# Designing a minibinder against a hypersensitive response-inducing protein

The target was a hypersensitive response-inducing protein from Dikarya, possibly a single domain of it.

Target sequence: MFSSVGKIVALAAMFSSALAAQPTGGPAVMTLQIWSGPFTCPAPNSAIPTDGSAGTLLKTITIPEVTCAVANFPLDSAFTATMTTAPKTGTAGCYVQLFKEQGCGTTLTNQYHGYPFDSVVVGSGVGCGNPVAFPYGAVEIVCE

Starting minibinder: MISERELRKRLREKLRRIREAGPEEAIRLAEEMKEIAKDYPEYKEMAEFLIMELPHKHDIQERLTKRGLEYIRRLERLLQ

Predicted structure:
Amino acid sequence: MFSSVGKIVALAAMFSSALAAQPTGGPAVMTLQIWSGPFTCPAPNSAIPTDGSAGTLLKTITIPEVTCAVANFPLDSAFTATMTTAPKTGTAGCYVQLFKEQGCGTTLTNQYHGYPFDSVVVGSGVGCGNPVAFPYGAVEIVCE
Amino acid sequence: MISERELRKRLREKLRRIREAGPEEAIRLAEEMKEIAKDYPEYKEMAEFLIMELPHKHDIQERLTKRGLEYIRRLERLLQ
């Protein structure tokens, strides 16, 4: 009888360990805004001025992970992003990923650049980002 | 002019070395990729973008970041 009880205890421990390891939450969601510029980010945590000195607001995008949004990021433009829903627990970081072409597929010519969020909680963000080297045509949020 | 298959092989070998390179050597290897791909416009364009991106792929210790390493590995897969 005790050997059967021992088996039950082992199963309970296995189930408890599996449940404790399961991540919760996600997918992350960001809201991103694009300003026409010209405006050069003084730092990644800086704010984009809204008094007209960074140009006009071109677009506001709200997307979760695994969603590609087609959007124009001209040279000299600036963007900001804010996390409105946190990623699953255990996530080490998230990134705004800008793609050269009008899609998020990885091809020889569709290069991308990542802008790290400063944390993985609601309210985390990219305070200010500039396109690097060329204009971009699409964006996604990527979390690892 | 080398075949596209041989080009892909040579580009993958350069990328393998870039995975372990500091920023100066990585850029030099990417410039070599651009030169060997000069007759293949899409491969040359890929190498040009890599040259522009490599300065952003290393940390302050001059090592490839985790994201930089993933970027290189994705290019290697594209060149299979």

All structures and changes in binding described here were computed from predicted interfaces, and none was measured.

## Step 1: Y71I

The binder's Y71, on helix 4, hydrogen-bonded to target Q111 and rested against target Y112. With isoleucine in its place, the design was predicted to bind more weakly than the start.

The variant had no reliable pose, so its contacts could not be read. Isoleucine has neither a ring nor a polar group, and losing either may have mattered.

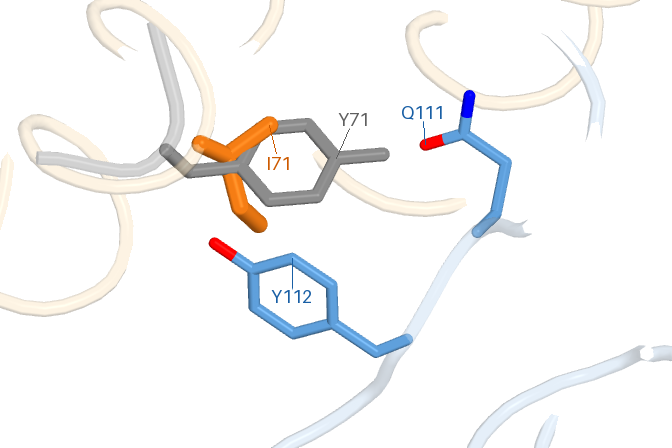
Y71I overlaid on the earlier pose near target Q111 and Y112, with the old side chain gray, the new one orange and target residues blue. Only one of the repeated predictions is pictured each time, with dashes for its possible hydrogen bonds; the text counts only contacts that most of the models share.

## Step 2: E42F

On binder helix 3, E42 lay against target T109. Swapping it for phenylalanine gave a design that underperformed the start in silico.

Its placement on the target was uncertain. A bulky, nonpolar ring may suit the spot beside this small polar loop residue less well than a flexible glutamate.

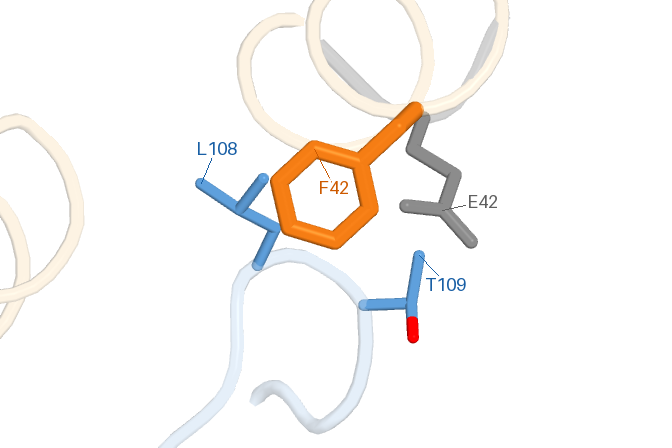
E42F overlaid on the earlier pose, beside target L108 and T109.

## Step 3: E53Y

The binder's E53, also on helix 3, formed a hydrogen bond with H113 on a target strand. Tyrosine here was predicted to impair binding.

No dependable complex emerged. Tyrosine can hydrogen-bond too, but it is uncharged and holds its hydroxyl at the end of a rigid ring, so it probably could not reproduce the way the carboxylate met the histidine.

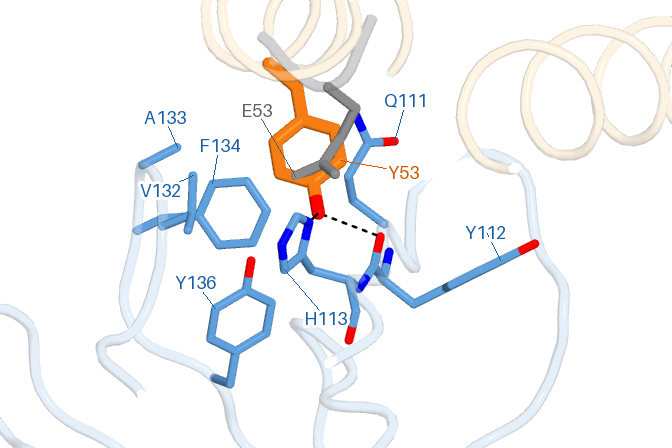
E53Y with target Q111, Y112, H113 and the V132 to F134 loop segment.

## Step 4: Y71L

Leucine was tried next in place of binder Y71, the partner of target Q111 and Y112. This variant was expected to be a weaker binder than the start, which remained the running best.

The pose was again unreliable. Leucine branches farther from the backbone than isoleucine and suits helices better, so their shared outcome pointed toward the missing ring or hydrogen bond as the cause.

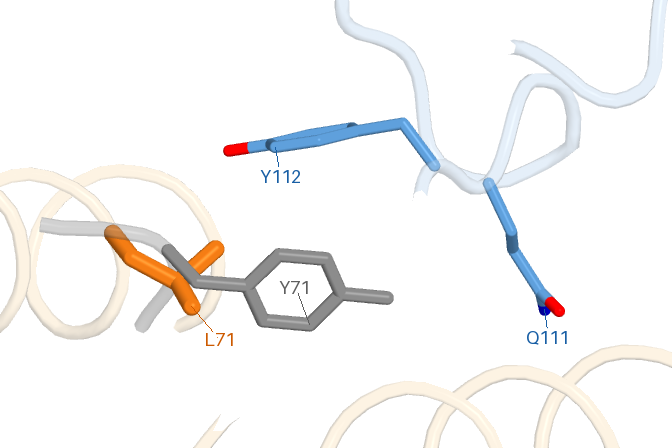
Y71L beside target Q111 and Y112.

## Step 5: M52E + Y71H

The binder's M52 leaned on target loop residues A133 and F134, while its Y71 met target Q111 and Y112. With glutamate at 52 and histidine at 71, the design outperformed the start in silico. It became the running best, and both swaps were carried forward.

H71 kept the hydrogen bond to Q111 and packed against both Q111 and Y112, while E52 touched only A133. Elsewhere, binder E42 reached target L108, binder L75 met target Q111, and a backbone hydrogen bond linked binder M46 to Q111. Binder L78 lost touch with target T106.

Histidine offers the flat ring and polar atoms that isoleucine and leucine lacked, and its smaller size may have let the helices settle around Q111. Neither swap was tried alone, however, so the credit belonged to the pair.

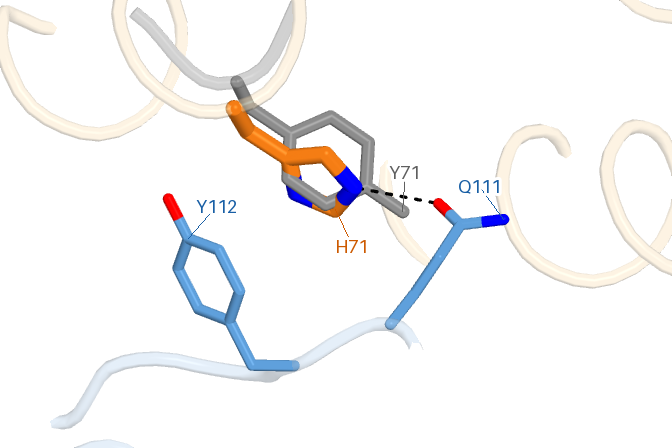
Y71H beside target Q111 and Y112.

## Step 6: F49Q + L78M

The ring of binder F49 sat against target K100, Q111 and F134, and binder L78 covered target T107 and L108. Changing them to glutamine and methionine sharply reduced predicted binding relative to the running best.

The variant could not be placed with confidence. Glutamine gives up a broad nonpolar face, and methionine trades leucine's compact branch for a more flexible chain. Either or both could have been responsible.

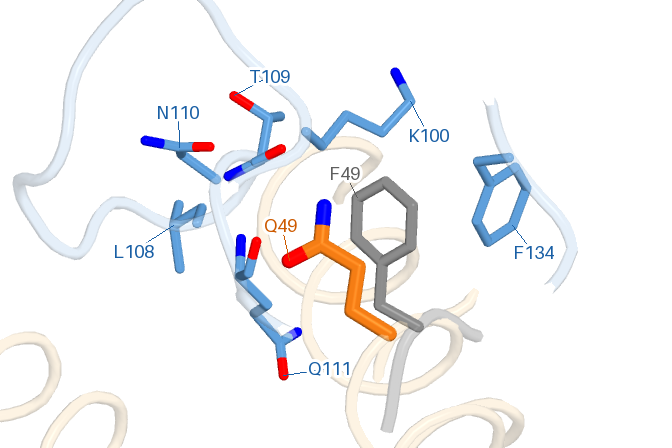
F49Q overlaid on the earlier pose, among target K100, T109, Q111 and F134.

## Step 7: F49R

Here binder F49 alone was changed, putting arginine where the ring had met target K100, Q111 and F134. The result was expected to be a much weaker binder.

There was no trustworthy pose, but this step did isolate position 49. Loss of aromatic packing was a likely cause, and a positive charge near the target's lysine may have added to it.

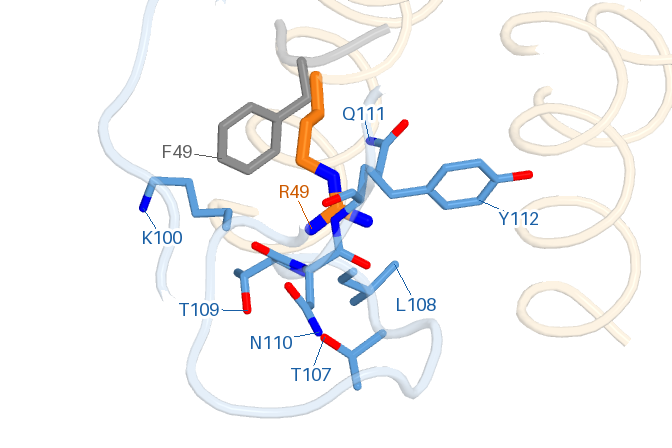
F49R overlaid on the earlier pose, near target K100, T109, Q111 and Y112.

## Step 8: E42L + E53P

Binder E42 now touched target L108 and T109, and binder E53 both packed against and hydrogen-bonded to target H113. A design with leucine and proline at these positions underperformed the running best by a wide margin in silico.

Its position on the target was unresolved. Proline removes the carboxylate and tends to bend or break a helix, which made it a natural suspect, though the leucine could not be cleared.

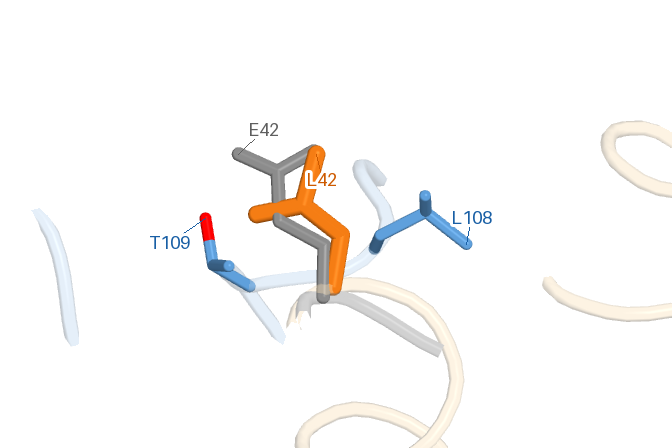
E42L overlaid on the earlier pose, beside target L108 and T109.

## Step 9: K66Y + L75A

On binder helix 4, K66 lay against target E144 and L75 against target Q111. Tyrosine at 66 together with alanine at 75 was predicted to impair binding severely.

No convincing pose was found. The pair removed a positive charge next to an acidic target residue and shortened a side chain that covered Q111, and either loss could plausibly have loosened helix 4 from the target.

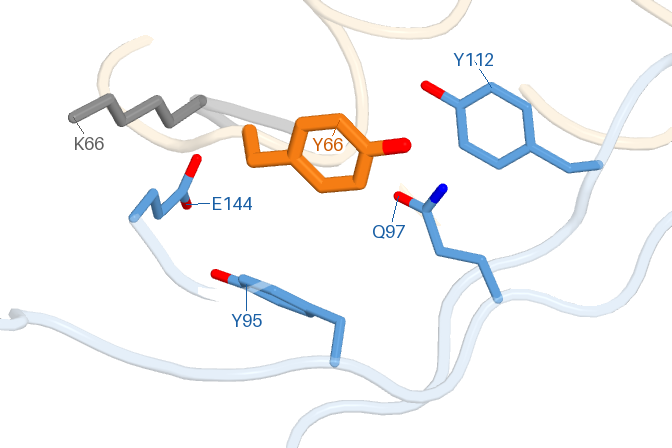
K66Y overlaid on the earlier pose, near target Y95, Q97, Y112 and E144.

## Step 10: K66E + L79Y

Binder K66, the neighbor of target E144, became glutamate, and binder L79, which only grazed target L108, became tyrosine. This design was predicted to bind far more weakly than the running best.

The modelled complex was too uncertain to interpret. Glutamate at 66 would face a like charge, so repulsion was a reasonable inference, but the larger residue at 79 may also have contributed.

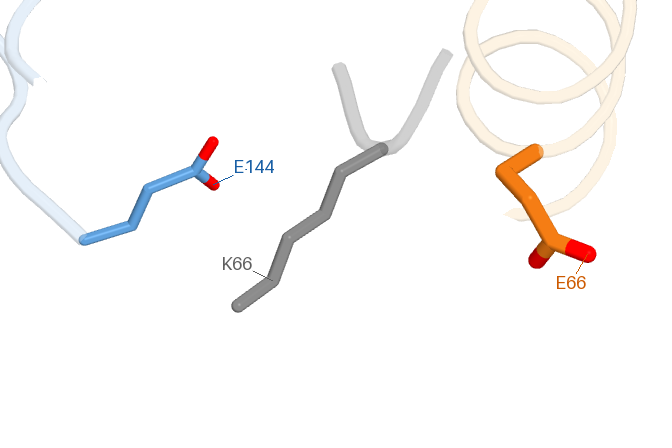
K66E overlaid on the earlier pose, beside target E144.

## Step 11: E53Y

Tyrosine again replaced binder E53, the hydrogen-bonding partner of target H113, this time in the design carrying E52 and H71. Predicted binding was greatly reduced.

As in step 3, no reliable pose resulted. Seeing the same direction in both backgrounds strengthened the inference that H113 was better served by glutamate than by a bulky, neutral ring.

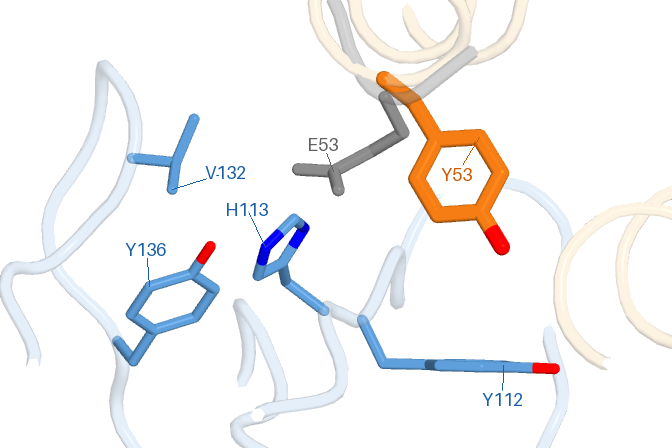
E53Y with target Y112, H113, V132 and Y136.

## Step 12: F49T

Threonine took the place of binder F49, which had bridged target K100, Q111 and F134. In silico, the variant heavily underperformed the running best.

It could not be positioned reliably. Threonine is small and uncharged, so charge repulsion could not explain this result. The simplest reading across glutamine, arginine and threonine was that the site favored a large hydrophobic ring.

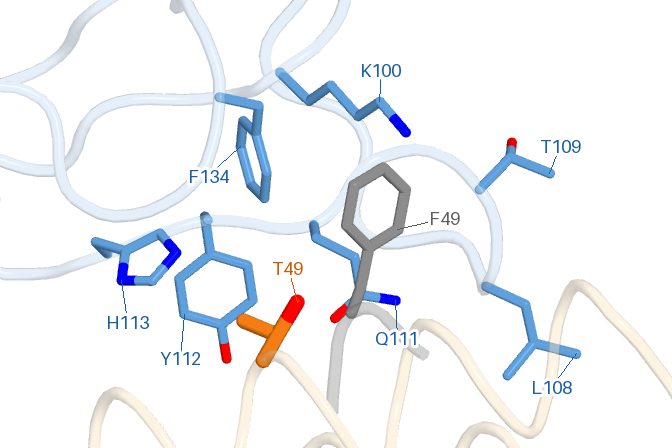
F49T among target K100, Q111, Y112, H113 and F134.

## Step 13: R74A + L79K

Binder R74 stretched along target T106 and Y112, while binder L79 lay at the fringe of target L108. With alanine and lysine in their places, the design was expected to be a far weaker binder.

Its contacts were unreadable for lack of a dependable pose. Alanine offers little packing and no side-chain hydrogen bond, and lysine brings a charge near a nonpolar target residue. The step could not separate these effects.

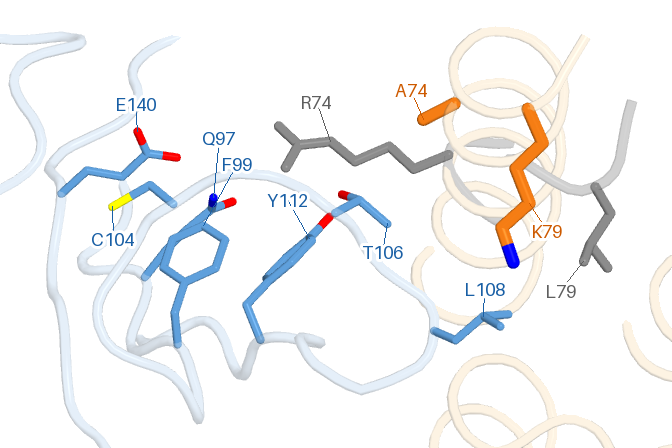
R74A + L79K overlaid on the earlier pose, near target T106, L108 and Y112.

## Step 14: R67H + H71I

Binder R67 packed against target Y95 and E144, hydrogen-bonded to target Q97 and formed a salt bridge with E144. Binder H71 engaged target Q111 and Y112. Putting histidine at 67 and isoleucine at 71 was predicted to impair binding greatly.

No credible pose was obtained. Histidine is shorter than arginine and mostly neutral, so it would struggle to keep the salt bridge. Isoleucine at 71 had already been unfavorable alone in step 1, so both swaps may have played a part.

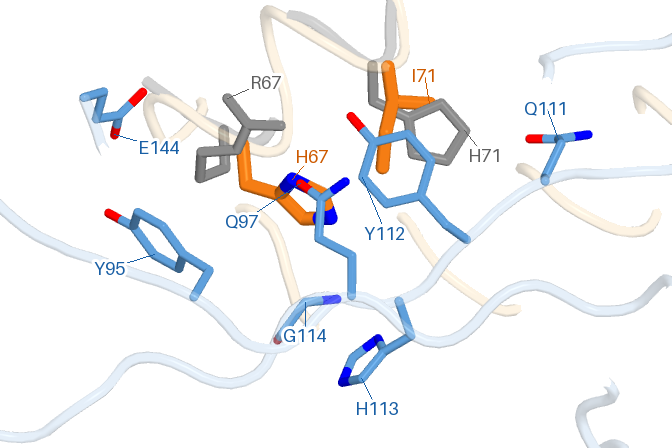
R67H + H71I overlaid on the earlier pose, with target Y95, Q97, Q111, Y112 and E144.

## Step 15: M46Y + H56Q

Binder M46 rested on target L108 and shared a backbone hydrogen bond with target Q111, and binder H56 lay against target H113. Predicted binding fell steeply when they became tyrosine and glutamine.

The variant's placement was doubtful. A rigid tyrosine might not fit where methionine could bend around L108, and glutamine lacks a ring to set against H113, but neither idea was tested separately.

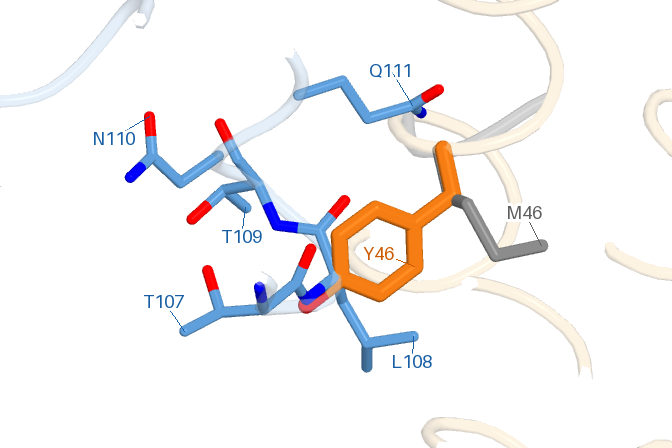
M46Y overlaid on the earlier pose, beside the target segment from T107 to Q111.

## Step 16: K66R + R74S

Binder K66, next to target E144, became arginine, and binder R74, lying along target T106 and Y112, became serine. The design was predicted to bind much more tightly and took over as the running best, with both swaps retained.

R66 still packed against E144. S74 no longer reached Y112, but it touched T106 and hydrogen-bonded to it. A salt bridge between binder E45 and target K100 was lost.

Arginine preserved the positive charge that the swaps at 66 in steps 9 and 10 had removed, and serine supplied a hydroxyl that alanine had lacked in step 13. Both features may have helped, although the contacts did not clearly explain so large a gain and neither swap was isolated.

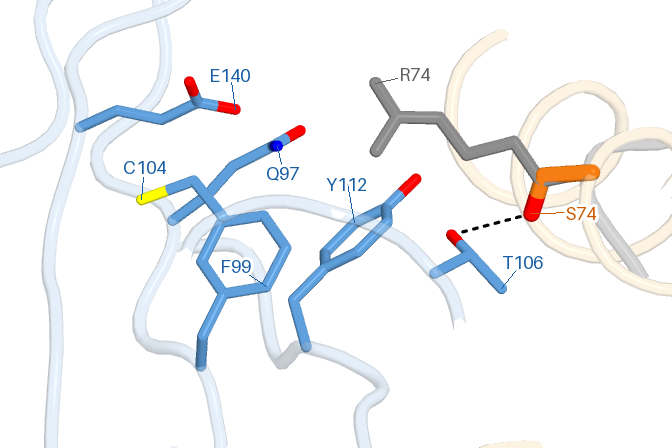
R74S near target Q97, F99, T106 and Y112.

## Step 17: R67M

Methionine replaced binder R67, which had touched target Y95, hydrogen-bonded to target Q97 and paired with the charge of target E144. Compared with the new running best, predicted binding was sharply reduced.

M67 still met Y95 and now lay against target G114, Y115 and P116, but the hydrogen bond and salt bridge were gone. The new packing apparently could not compensate. Together with step 14, this suggested that the site favored arginine's long reach combined with its charged, hydrogen-bonding tip.

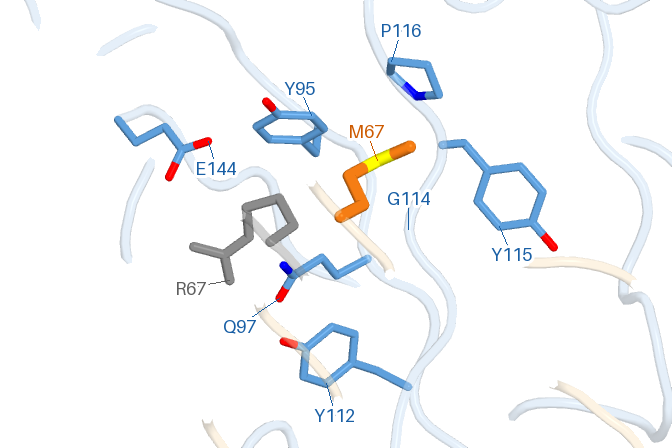
R67M with target Y95, Q97, G114, Y115, P116 and E144.

## Step 18: L78N

Binder L78, which covered target T107 and L108, was swapped for asparagine. The variant was expected to be a much weaker binder than the running best.

It had no reliable pose. Asparagine resembles leucine in outline but is polar and less suited to a helix, so it probably made a poor partner for L108. Methionine in step 6 was nonpolar, but its effect could not be separated from that of F49Q.

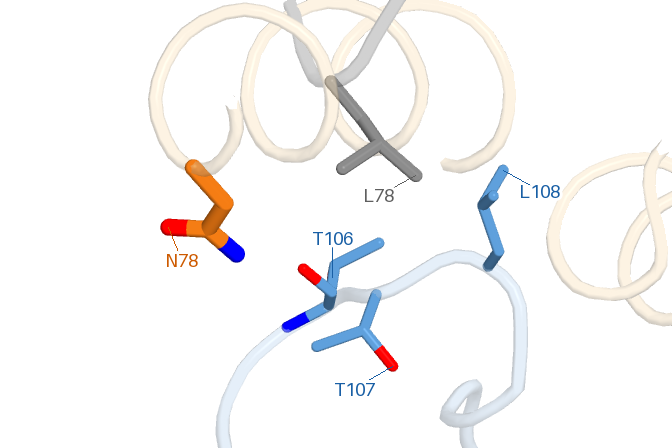
L78N overlaid on the earlier pose, beside target T106, T107 and L108.

## Step 19: E70T

Binder E70, on helix 4, made only glancing contact with target Y112. Threonine at this position was predicted to improve binding, and the swap was kept.

T70 merely brushed target Y112 and E144, so direct contacts did little to explain the gain. Removing a negative charge near E144 may have eased repulsion, or left the binder's R66 and R67 freer to engage it.

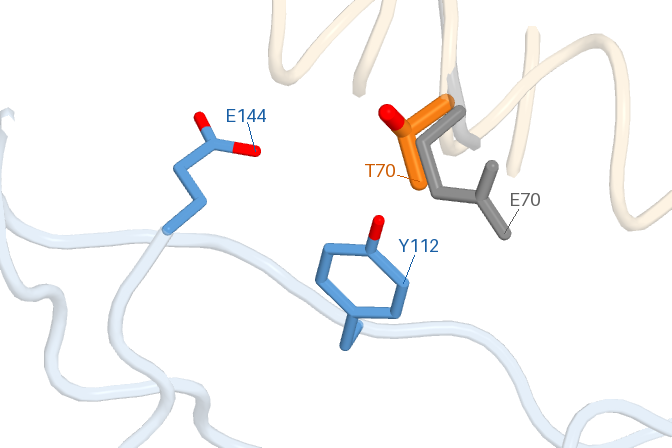
E70T near target Y112 and E144.

## The final design

The design from step 19 was the best overall, carrying M52E + K66R + E70T + Y71H + R74S. It was predicted to bind far more tightly than the start, and its interface was modelled with confidence.

Final minibinder: MISERELRKRLREKLRRIREAGPEEAIRLAEEMKEIAKDYPEYKEMAEFLIEELPHKHDIQERLTRRGLTHIRSLERLLQ

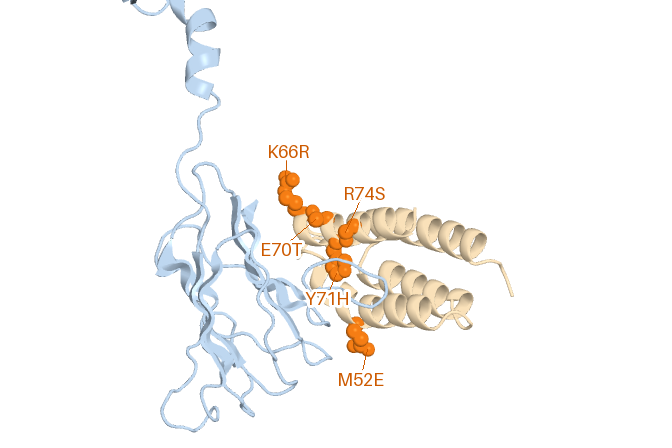
The final complex, with the target pale blue, the binder pale orange and the side chains that differ from the start as orange spheres.

## What this target wants from a binder

On binder helix 3, the predictions favored a large hydrophobic ring at 49, where phenylalanine finally lay among target K100, Q111, Y112, F134 and Y136. They also favored glutamate at 53, hydrogen-bonded to target H113, with binder H56 packed alongside. The target's L108 was covered by binder E42, Y43, M46 and L78, and a nonpolar side chain appeared preferable at 78.

On binder helix 4, they favored arginine at 67 to span target Y95, Q97, Y112 and E144, and a ring able to hydrogen-bond to target Q111 at 71. Near target E144, a neutral threonine at binder position 70 was preferred to glutamate. Arginine at 66 and serine at 74 were supported only as a pair, as were glutamate at 52 and histidine at 71. The hydrogen bond from S74 was not among the final contacts, so it should not be treated as an anchor.

The predictions argued against small or polar replacements at binder position 49, phenylalanine at 42, tyrosine at 53, methionine at 67, aliphatic residues at 71 and asparagine at 78. With less certainty, they also disfavored proline within helix 3 and acidic side chains facing the target's E144.